The target is excinuclease ABC subunit C, or possibly one domain of it, a DNA repair protein from the Bacteroidota/Chlorobiota group. The site is a mostly acidic surface of helices and loops with a small hydrophobic patch.

Target sequence: MAHSVYILQSEENGRYCVGRSQNPERRVEHHNSTSTGFTARCRPWRLVFQQEFSTKDEAIQAEKLLKGWKSRKMTRYVVEGTIDLEERIGDT

Starting antibody Fv: VH: EVQLQESGPSLVKPSQTLSLTCSVTGVPVALLRGNWIRKFPGNKFEYMGYINEAGTLYYNPSLKSRISFTRDTSKNQFYLKLNSVTTEDTATYYCAIAAPRIWGAGTTVTVSS VL: DVVMTQSPVSLPVSLGDQASISCRSSQSLLRSNGNTYLHWFLQKPGQSPKLLIYKASNRASGVPDRFSGSGSGTDFTFKISRVEAEDLGVYFCFQRSHGSRTFGGGTKLEIK

The predicted pose of the binder on its target:
Amino acid sequence: MAHSVYILQSEENGRYCVGRSQNPERRVEHHNSTSTGFTARCRPWRLVFQQEFSTKDEAIQAEKLLKGWKSRKMTRYVVEGTIDLEERIGDT
Amino acid sequence: EVQLQESGPSLVKPSQTLSLTCSVTGVPVALLRGNWIRKFPGNKFEYMGYINEAGTLYYNPSLKSRISFTRDTSKNQFYLKLNSVTTEDTATYYCAIAAPRIWGAGTTVTVSS
Amino acid sequence: DVVMTQSPVSLPVSLGDQASISCRSSQSLLRSNGNTYLHWFLQKPGQSPKLLIYKASNRASGVPDRFSGSGSGTDFTFKISRVEAEDLGVYFCFQRSHGSRTFGGGTKLEIK
């Protein structure tokens, strides 16, 4: 089973949304068509990063790390490939 | 834009210590795993080791007795020292980050009498 | 150490040909977490290495789909479906599935 971490970027204001999904492309369609509130105000969203992990636990750890930084700058480093999530969570 | 640049001597005599600097721009070095890799004449690469964001070190066992890595977060640099060099340490030395995905330009070091 | 053996050492091609490069490891690269940390790099003359394929089969960002990787365990293959002039250089496999991190000996892709 695929366990992907994804990052969306708002074309409206450049803000990021981080999540986990088995199908990141379907998730971006959901955010752009049926979302409400903050997510709807930021439409359209673009899928700017995804990474598949071999286990659910790895994907959970990666999502937690990414969200835990609470930093647009850190999220951008991941999108740009400056920080590698898999290296950070699984390799000493 | 993240950039890495190696600097140091281009010529070192046998038995001396080789000291190289990787200067990083565009990201704090404290957030990175800094790798050192060298390429010998004849297109042979050797992974030398890393210093990670926590300061944890890994050294290639073949180099372990001669090599050390450090960093200076205020200068945004990380460093390689290789003791007791021989002509077999002649190589192009690279620093690299992110799996490694991003590499410096490389610096060629010749060890010769 | 895990020894990485690449073949061929030199691969002469015509533009538009398919190219295929083999990398074999002395030990399985499959980790207990289910990942295989086998990467493919290209180094063009005068340039730094560029990551093309990570974890055996995943294309790095911005890498054209004519590049592909496959394999598992100890046997890995890198392919270019249609060689272009910009693809010429030396290709390296690299593993970090073990504590020692090791490179293959390289394959020079060059014009016939």
């Amino acid at each position: 089973m695929a366990h992907s971490v994804y990052i969306l970027q708002s074309e409206e204001n450049g803000r990021y949304c981080v999540g986990r999904s088995q199908n990141p492309e379907r998730r971006v369609e959901h955010h752009n068509s049926t979302s409400t509130g903050f997510t709807a105000r930021c439409r359209p969203w673009r899928l700017v990063f995804q990474q598949e992990f071999s286990t659910k636990d790895e994907a959970i750890q990666a999502e937690k790390l990414l969200k835990g930084w609470k930093s647009r700058k850190m999220t951008r480093y991941v999108v740009e490939g400056t920080i590698d999530l898999e290296e950070r969570i699984g390799d000493t | 834009e993240v950039q890495l640049q190696e600097s140091g001597p281009s010529l070192v005599k046998p038995s001396q210590t080789l000291s190289l600097t990787c200067s990083v721009t565009g990201v704090p070095v404290a957030l990175l795993r800094g790798n050192w890799i060298r390429k010998f004449p004849g297109n042979k690469f050797e992974y030398m080791g890393y210093i990670n964001e926590a300061g944890t070190l890994y050294y290639n066992p073949s180099l372990k007795s001669r090599i050390s890595f450090t960093r200076d977060t205020s200068k945004n640099q990380f460093y390689l020292k290789l003791n007791s060099v021989t002509t077999e340490d002649t190589a192009t030395y690279y620093c690299a980050i992110a799996a490694p995905r991003i590499w410096g330009a490389g610096t060629t070091v010749t060890v010769s009498s | 150490d895990v020894v990485m053996t690449q073949s061929p050492v030199s691969l002469p091609v015509s533009l538009g040909d398919q190219a295929s490069i083999s990398c074999r490891s002395s030990q399985s690269l499959l980790r207990s977490n289910g990942n295989t940390y086998l990467h493919w790099f290209l180094q063009k003359p005068g340039q730094s290495p560029k990551l093309l394929i990570y974890k055996a089969s995943n294309r790095a960002s911005g890498v054209p789909d004519r590049f592909s990787g496959s394999g598992s365990g100890t046997d890995f293959t890198f392919k270019i479906s249609r060689v272009e002039a910009e693809d010429l250089g030396v290709y390296f496999c690299f593993q970090r599935s073990h504590g020692s991190r090791t490179f293959g000996g390289g394959t020079k892709l060059e014009i016939k």

All structures and binding outcomes here are computed predictions rather than measurements. H: and L: mark the binder's heavy and light chains, unprefixed residues belong to the target, and numbering is sequential along each chain. Each mutant is compared with its parent, the best design so far.

Q: What does H:E53Y do in CDR-H2, where the glutamate forms a salt bridge with R88?

A: It is predicted to be neutral and is not kept. Tyrosine lies against R88 and D91, which may offset losing that bridge and those from L:R96 and L:R101 to D91.

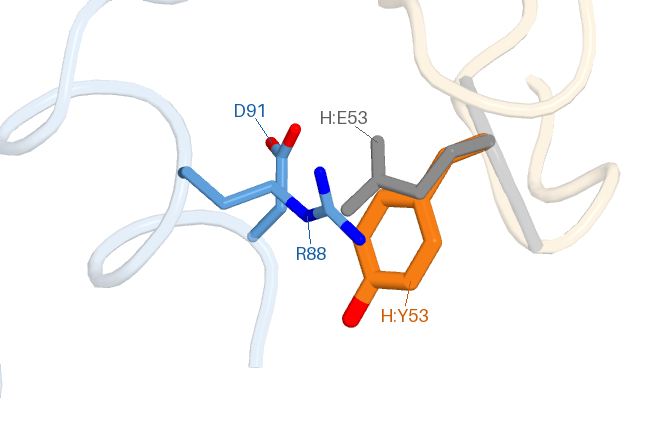
H:E53Y beside R88 and D91, with the old side chain gray, the new one orange and target residues blue. Here and below, any dashes link polar atoms that lie close in one sampled model; only those that persist from model to model count as bonds in the text.

Q: In CDR-H1, H:R33 touches E87 and holds D91 by a salt bridge and a hydrogen bond to its backbone. How does H:R33K fare?

A: Predicted affinity falls, so the parent stays. Lysine keeps the bridge but loses the hydrogen bond, perhaps because its shorter side chain cannot make both. Hydrogen bonds from L:Y37 to E86 and L:K55 to E52 also disappear.

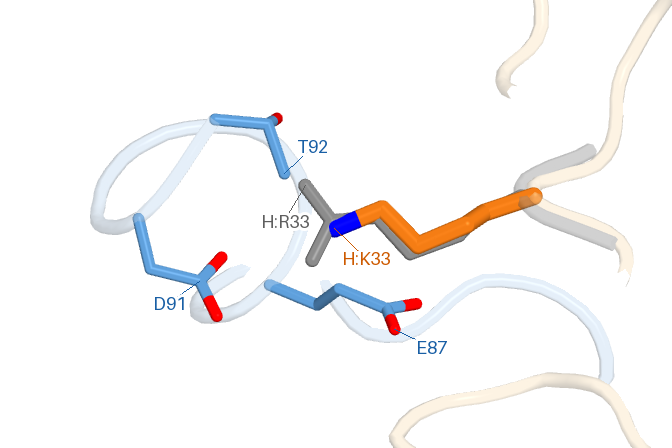
H:R33K with E87, D91 and T92.

Q: What about H:R33Y/H:G34L/L:N35D, replacing that arginine, a neighbor without stable target contact, and a CDR-L1 asparagine hydrogen-bonded to S54 and E58?

A: Predicted affinity holds level, and the set is dropped. H:Y33 rests against E87, R88 and D91 without a salt bridge. L:D35 keeps the S54 bond but brings negative charge near E58 and E86, and L:Y37 loses its E86 bond. Gains and losses may cancel.

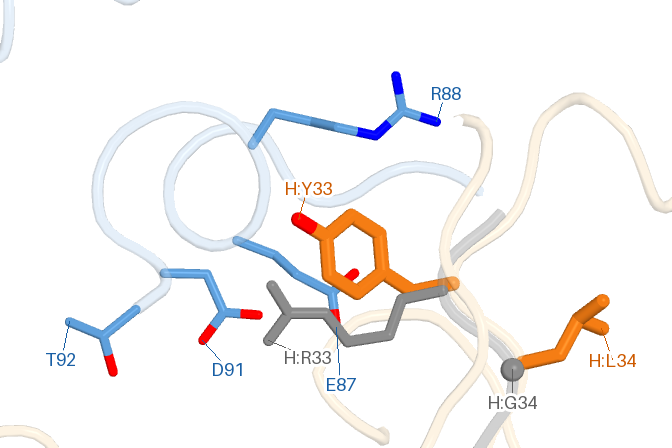
H:R33Y/H:G34L with E87, R88, D91 and T92.

Q: L:G34 in CDR-L1 only grazes S54. What comes of L:G34A?

A: The change is predicted to be harmless but is not adopted. Alanine makes the same glancing contact, so its methyl group seems to add little.

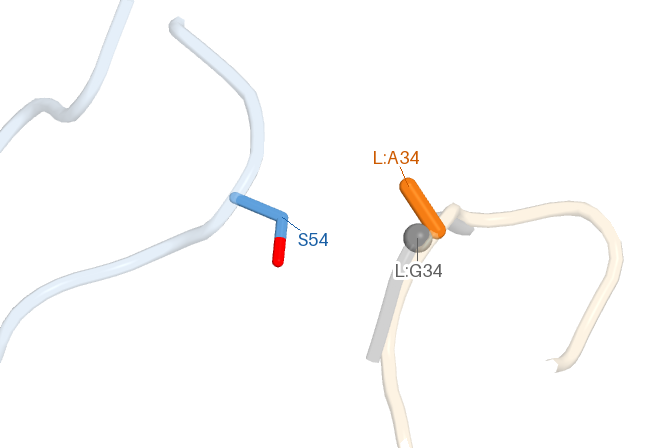
L:G34A near S54.

Q: H:L31 in CDR-H1 sits against M74 and Y77, its backbone hydrogen-bonded to R88. What happens with H:L31V/H:E53Y/L:N35D, which also revisits the partners of R88, S54 and E58?

A: The calculation favors this mutant, which becomes the parent. Valine keeps leucine's contacts and adds I83, while H:Y53 and L:D35 behave as before. H:R33 gains a bridge to E87, although the light chain loses its D91 bridges and E52 bond. The compact valine may fit the hydrophobic patch better, but no mutant isolates it.

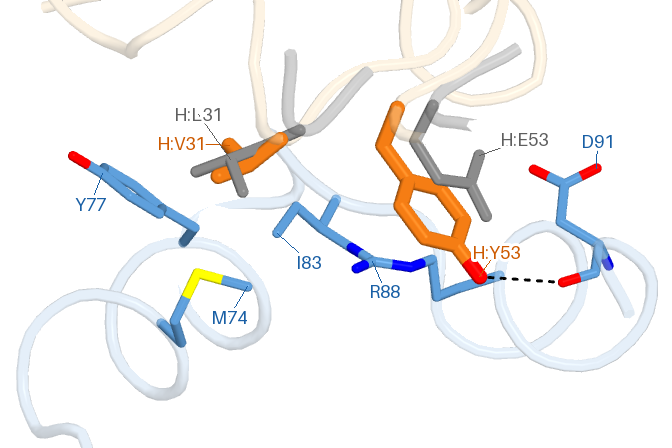
H:L31V/H:E53Y with M74, Y77, I83, R88 and D91.

Q: H:V27 in CDR-H1 contacts Y77 and T82, H:Y53 meets R88 and D91, and H:R101 in CDR-H3 bonds to D84 and the G81 backbone. What follows from H:V27Q/H:Y53V/H:R101G?

A: It is predicted to be strongly deleterious and is discarded. No reliable complex emerges, so new contacts cannot be read. Losing both nonpolar packing and the D84 salt bridge is a plausible cause.

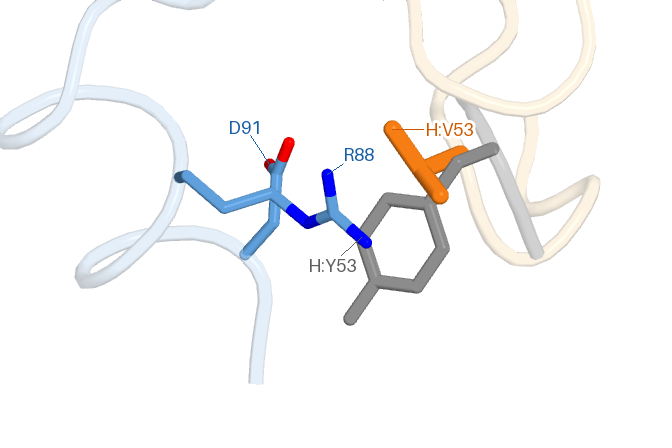
H:Y53V drawn in the parent's pose, with R88 and D91.

Q: What is the effect of L:R101G in CDR-L3, where the arginine now lacks a lasting target contact?

A: Predicted affinity is essentially unchanged, and arginine stays. Glycine makes no stable contact either, so there was probably little to lose.

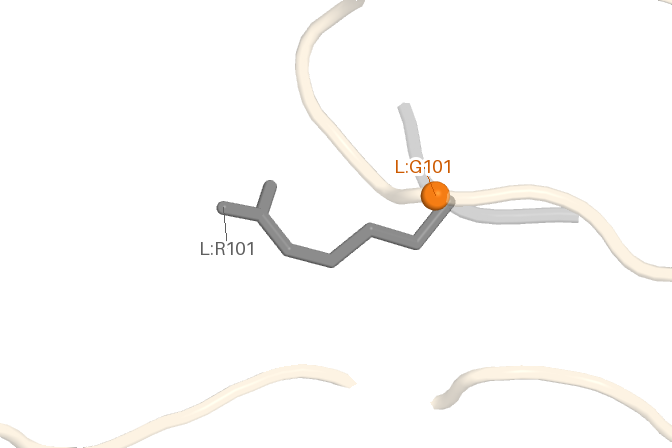
L:R101G, with no target residue close enough to draw.

Q: And L:R96S, in the same loop, where the arginine just brushes E87?

A: This change is predicted to be beneficial and is carried forward. Serine has no persistent target contact, so contacts do not explain the gain. Removing a bulky charge that no longer pairs with D91 may help.

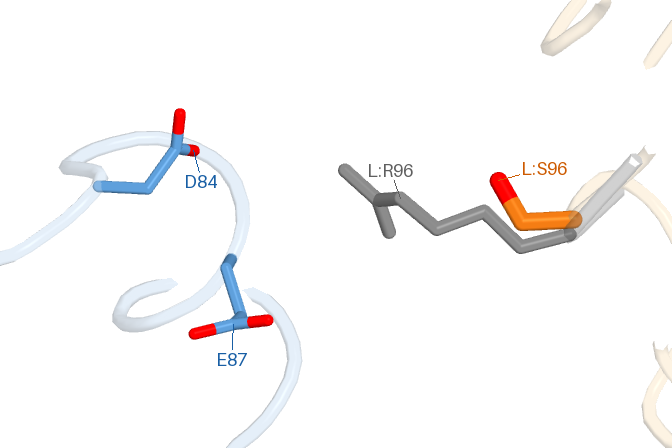
L:R96S with D84 and E87.

Q: H:R33 now bridges to E87 and D91, while neither H:G34 nor H:A54 in CDR-H2 engages the target. How does H:R33K/H:G34L/H:A54D compare?

A: Predicted affinity rises, making this the parent. Lysine touches E87 and bridges only to D91. H:N52 trades packing against D91 for a hydrogen bond, and H:Y53 loses its D91 contact. Since lysine alone was disfavored earlier, its surroundings probably matter, and the accompanying changes may reshape the loops.

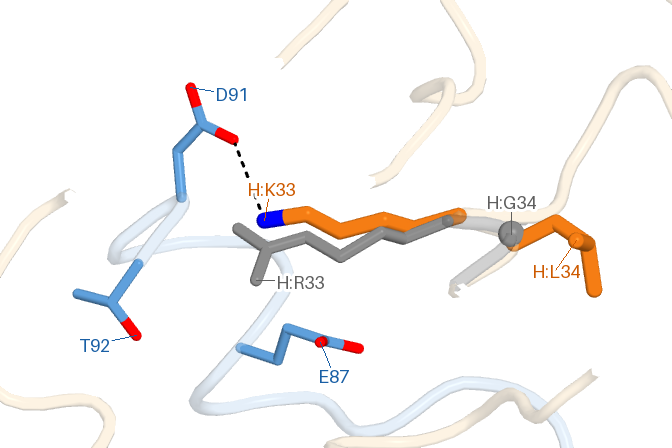
H:R33K/H:G34L with E87, D91 and T92.

Q: What does L:S96G do, given that this CDR-L3 serine has no regular partner on the target?

A: It is predicted to be harmful, so serine remains. Glycine has no partner either, leaving the loss unexplained by contacts, though it may make the loop too flexible.

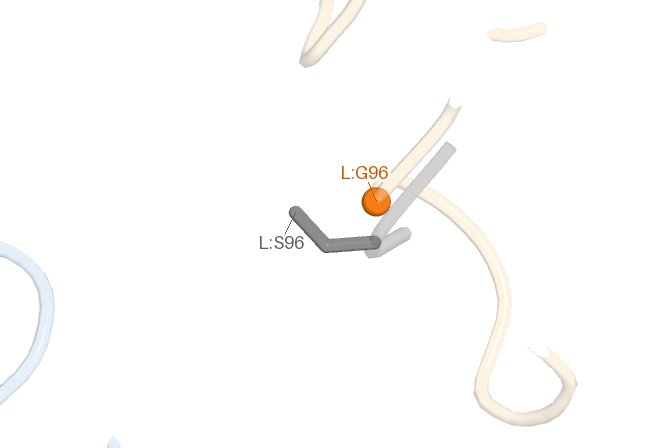
L:S96G, with no target residue in drawing range.

Q: H:G26 in CDR-H1 skims Y77. What about H:G26N?

A: The calculation shows no clear preference, and glycine is retained. Asparagine also only skims Y77, suggesting a position at the rim of the interface.

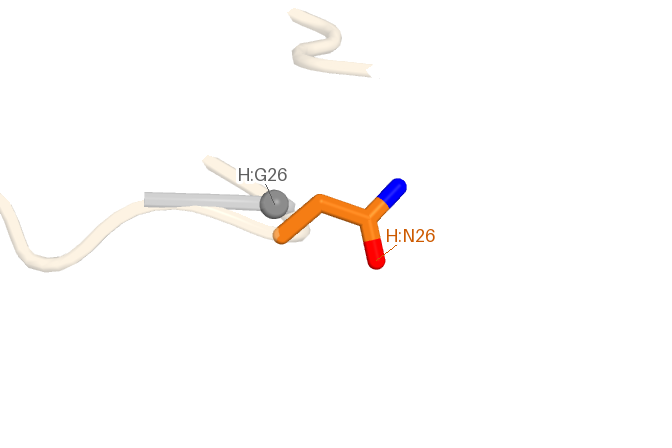
H:G26N, shown without target residues.

Q: H:V31 nestles against M74, Y77 and I83, H:Y53 leans on R88, and L:R101 now grazes T92. What results from H:V31D/H:Y53E/L:R101G?

A: Predicted affinity falls sharply, and the parent stands. H:D31 bridges to K73 and keeps Y77 and R88, but gives up M74 and I83. H:E53 bridges to R88 yet lies near the like-charged D91, and L:G101 makes no stable contact. The H:P28 contact with Y77 and the H:N52 bond to D91 vanish too. New salt bridges apparently cannot repay these losses.

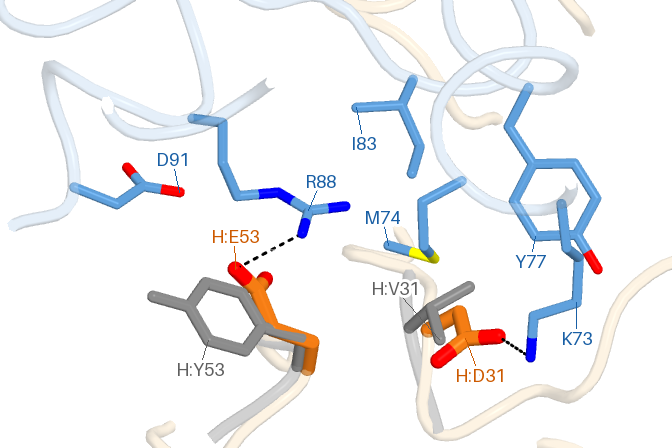
H:V31D/H:Y53E with K73, M74, Y77, I83, R88 and D91.

Q: How does H:V27W/H:K33N/H:Y53Q fare, replacing the valine on Y77 and T82, the lysine on E87 and D91, and the tyrosine on R88?

A: It is heavily disfavored by the calculation and is dropped. The binder cannot be placed with confidence. Tryptophan may crowd the patch, and asparagine cannot form the D91 salt bridge, but their effects cannot be separated.

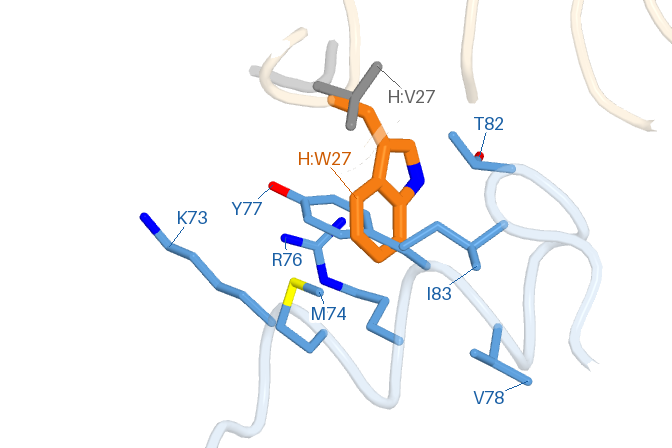
H:V27W drawn in the parent's pose, with neighbors including M74, Y77, T82 and I83.

Q: L:Y37 in CDR-L1 touches and hydrogen-bonds to E86, whereas L:S96 and L:R101 have little or no target contact. What does L:Y37W/L:S96V/L:R101K do?

A: The set is predicted to be neutral and is not kept. Tryptophan meets E86 without the hydrogen bond, and the other two make no lasting contact. Added heavy-chain packing against D84 and D91 may balance that loss and looser contact between L:N33 and E58.

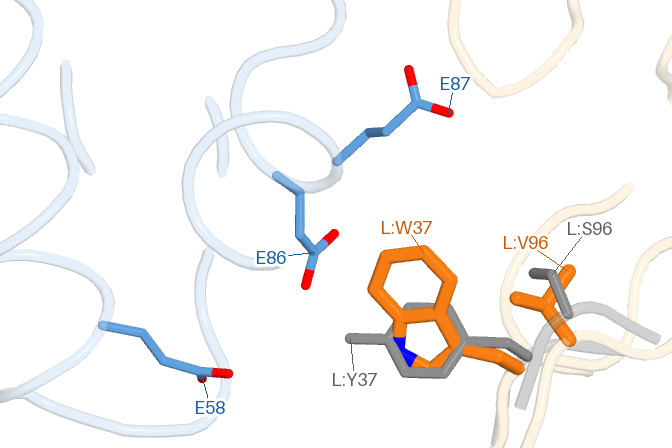
L:Y37W/L:S96V with E58, E86 and E87.

Q: In CDR-H3, H:I97 brushes T82 and H:R101 holds G81 and D84, while L:R31 in CDR-L1 has no steady partner. What about H:I97G/H:R101N/L:R31S?

A: It is predicted to be very harmful, leaving the parent in place. No dependable binding geometry is found. Losing the arginine's grip on D84 could be responsible, as could losing the isoleucine's bulk.

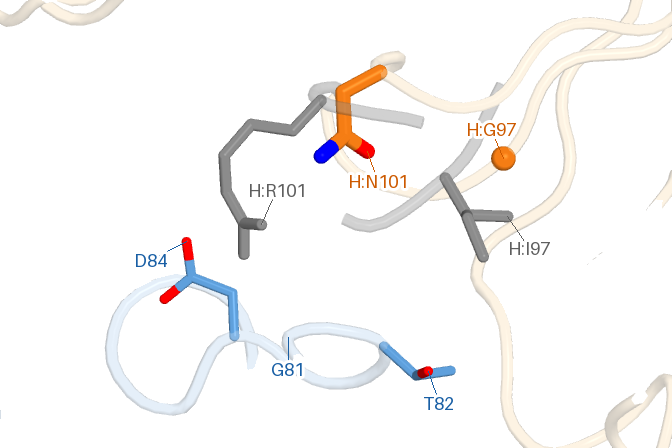
H:I97G/H:R101N with G81, T82 and D84.

Q: What happens with H:I97E alone, at that light contact with T82?

A: Predicted affinity falls steeply, and isoleucine stays. The complex is again uncertain, and so slight a contact hardly explains the drop. Isoleucine may support the base of CDR-H3, and glutamate may also be repelled by the acidic site.

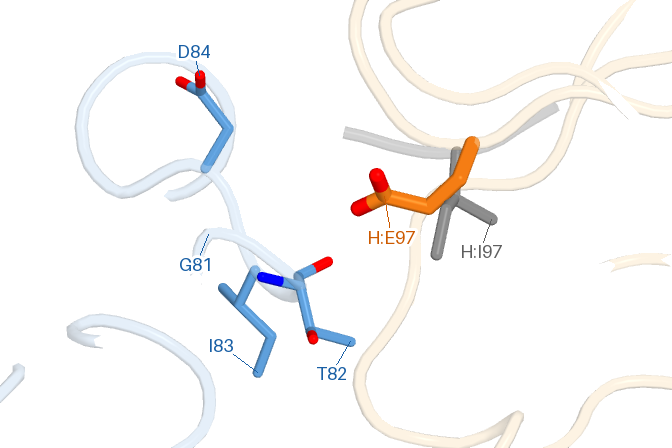
H:I97E drawn in the parent's pose, with G81, T82, I83 and D84.

The best design carries H:L31V/H:R33K/H:G34L/H:E53Y/H:A54D/L:N35D/L:R96S. The calculation strongly favors it over the start and models its interface confidently.

Final sequence: VH: EVQLQESGPSLVKPSQTLSLTCSVTGVPVAVLKLNWIRKFPGNKFEYMGYINYDGTLYYNPSLKSRISFTRDTSKNQFYLKLNSVTTEDTATYYCAIAAPRIWGAGTTVTVSS VL: DVVMTQSPVSLPVSLGDQASISCRSSQSLLRSNGDTYLHWFLQKPGQSPKLLIYKASNRASGVPDRFSGSGSGTDFTFKISRVEAEDLGVYFCFQSSHGSRTFGGGTKLEIK

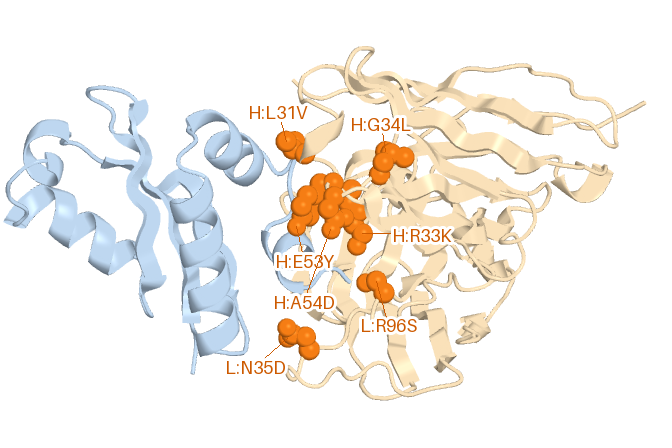
The whole final complex, target pale blue and binder pale orange, with side chains that differ from the start as orange spheres.

Against this target, the predictions favor compact nonpolar side chains on the patch formed by M74, Y77, T82 and I83, supplied by H:V27, H:P28, H:V31 and the framework residue H:V2. Around it they favor positive charges with definite partners: H:K33 with D91, H:R101 with D84 and L:K55 with E86. Aromatic rings at H:53 and L:37 suit R88 and E86, while H:N52, L:N33 and L:D35 provide hydrogen bonds to D91, E58 and S54.

Away from close contact, the predictions prefer isoleucine at H:97, and serine over arginine or glycine at L:96. They argue against glutamate at H:97. Less certainly, since the changes came in groups, they also discourage polar or bulky residues on the hydrophobic patch and removing the positive charge at H:101.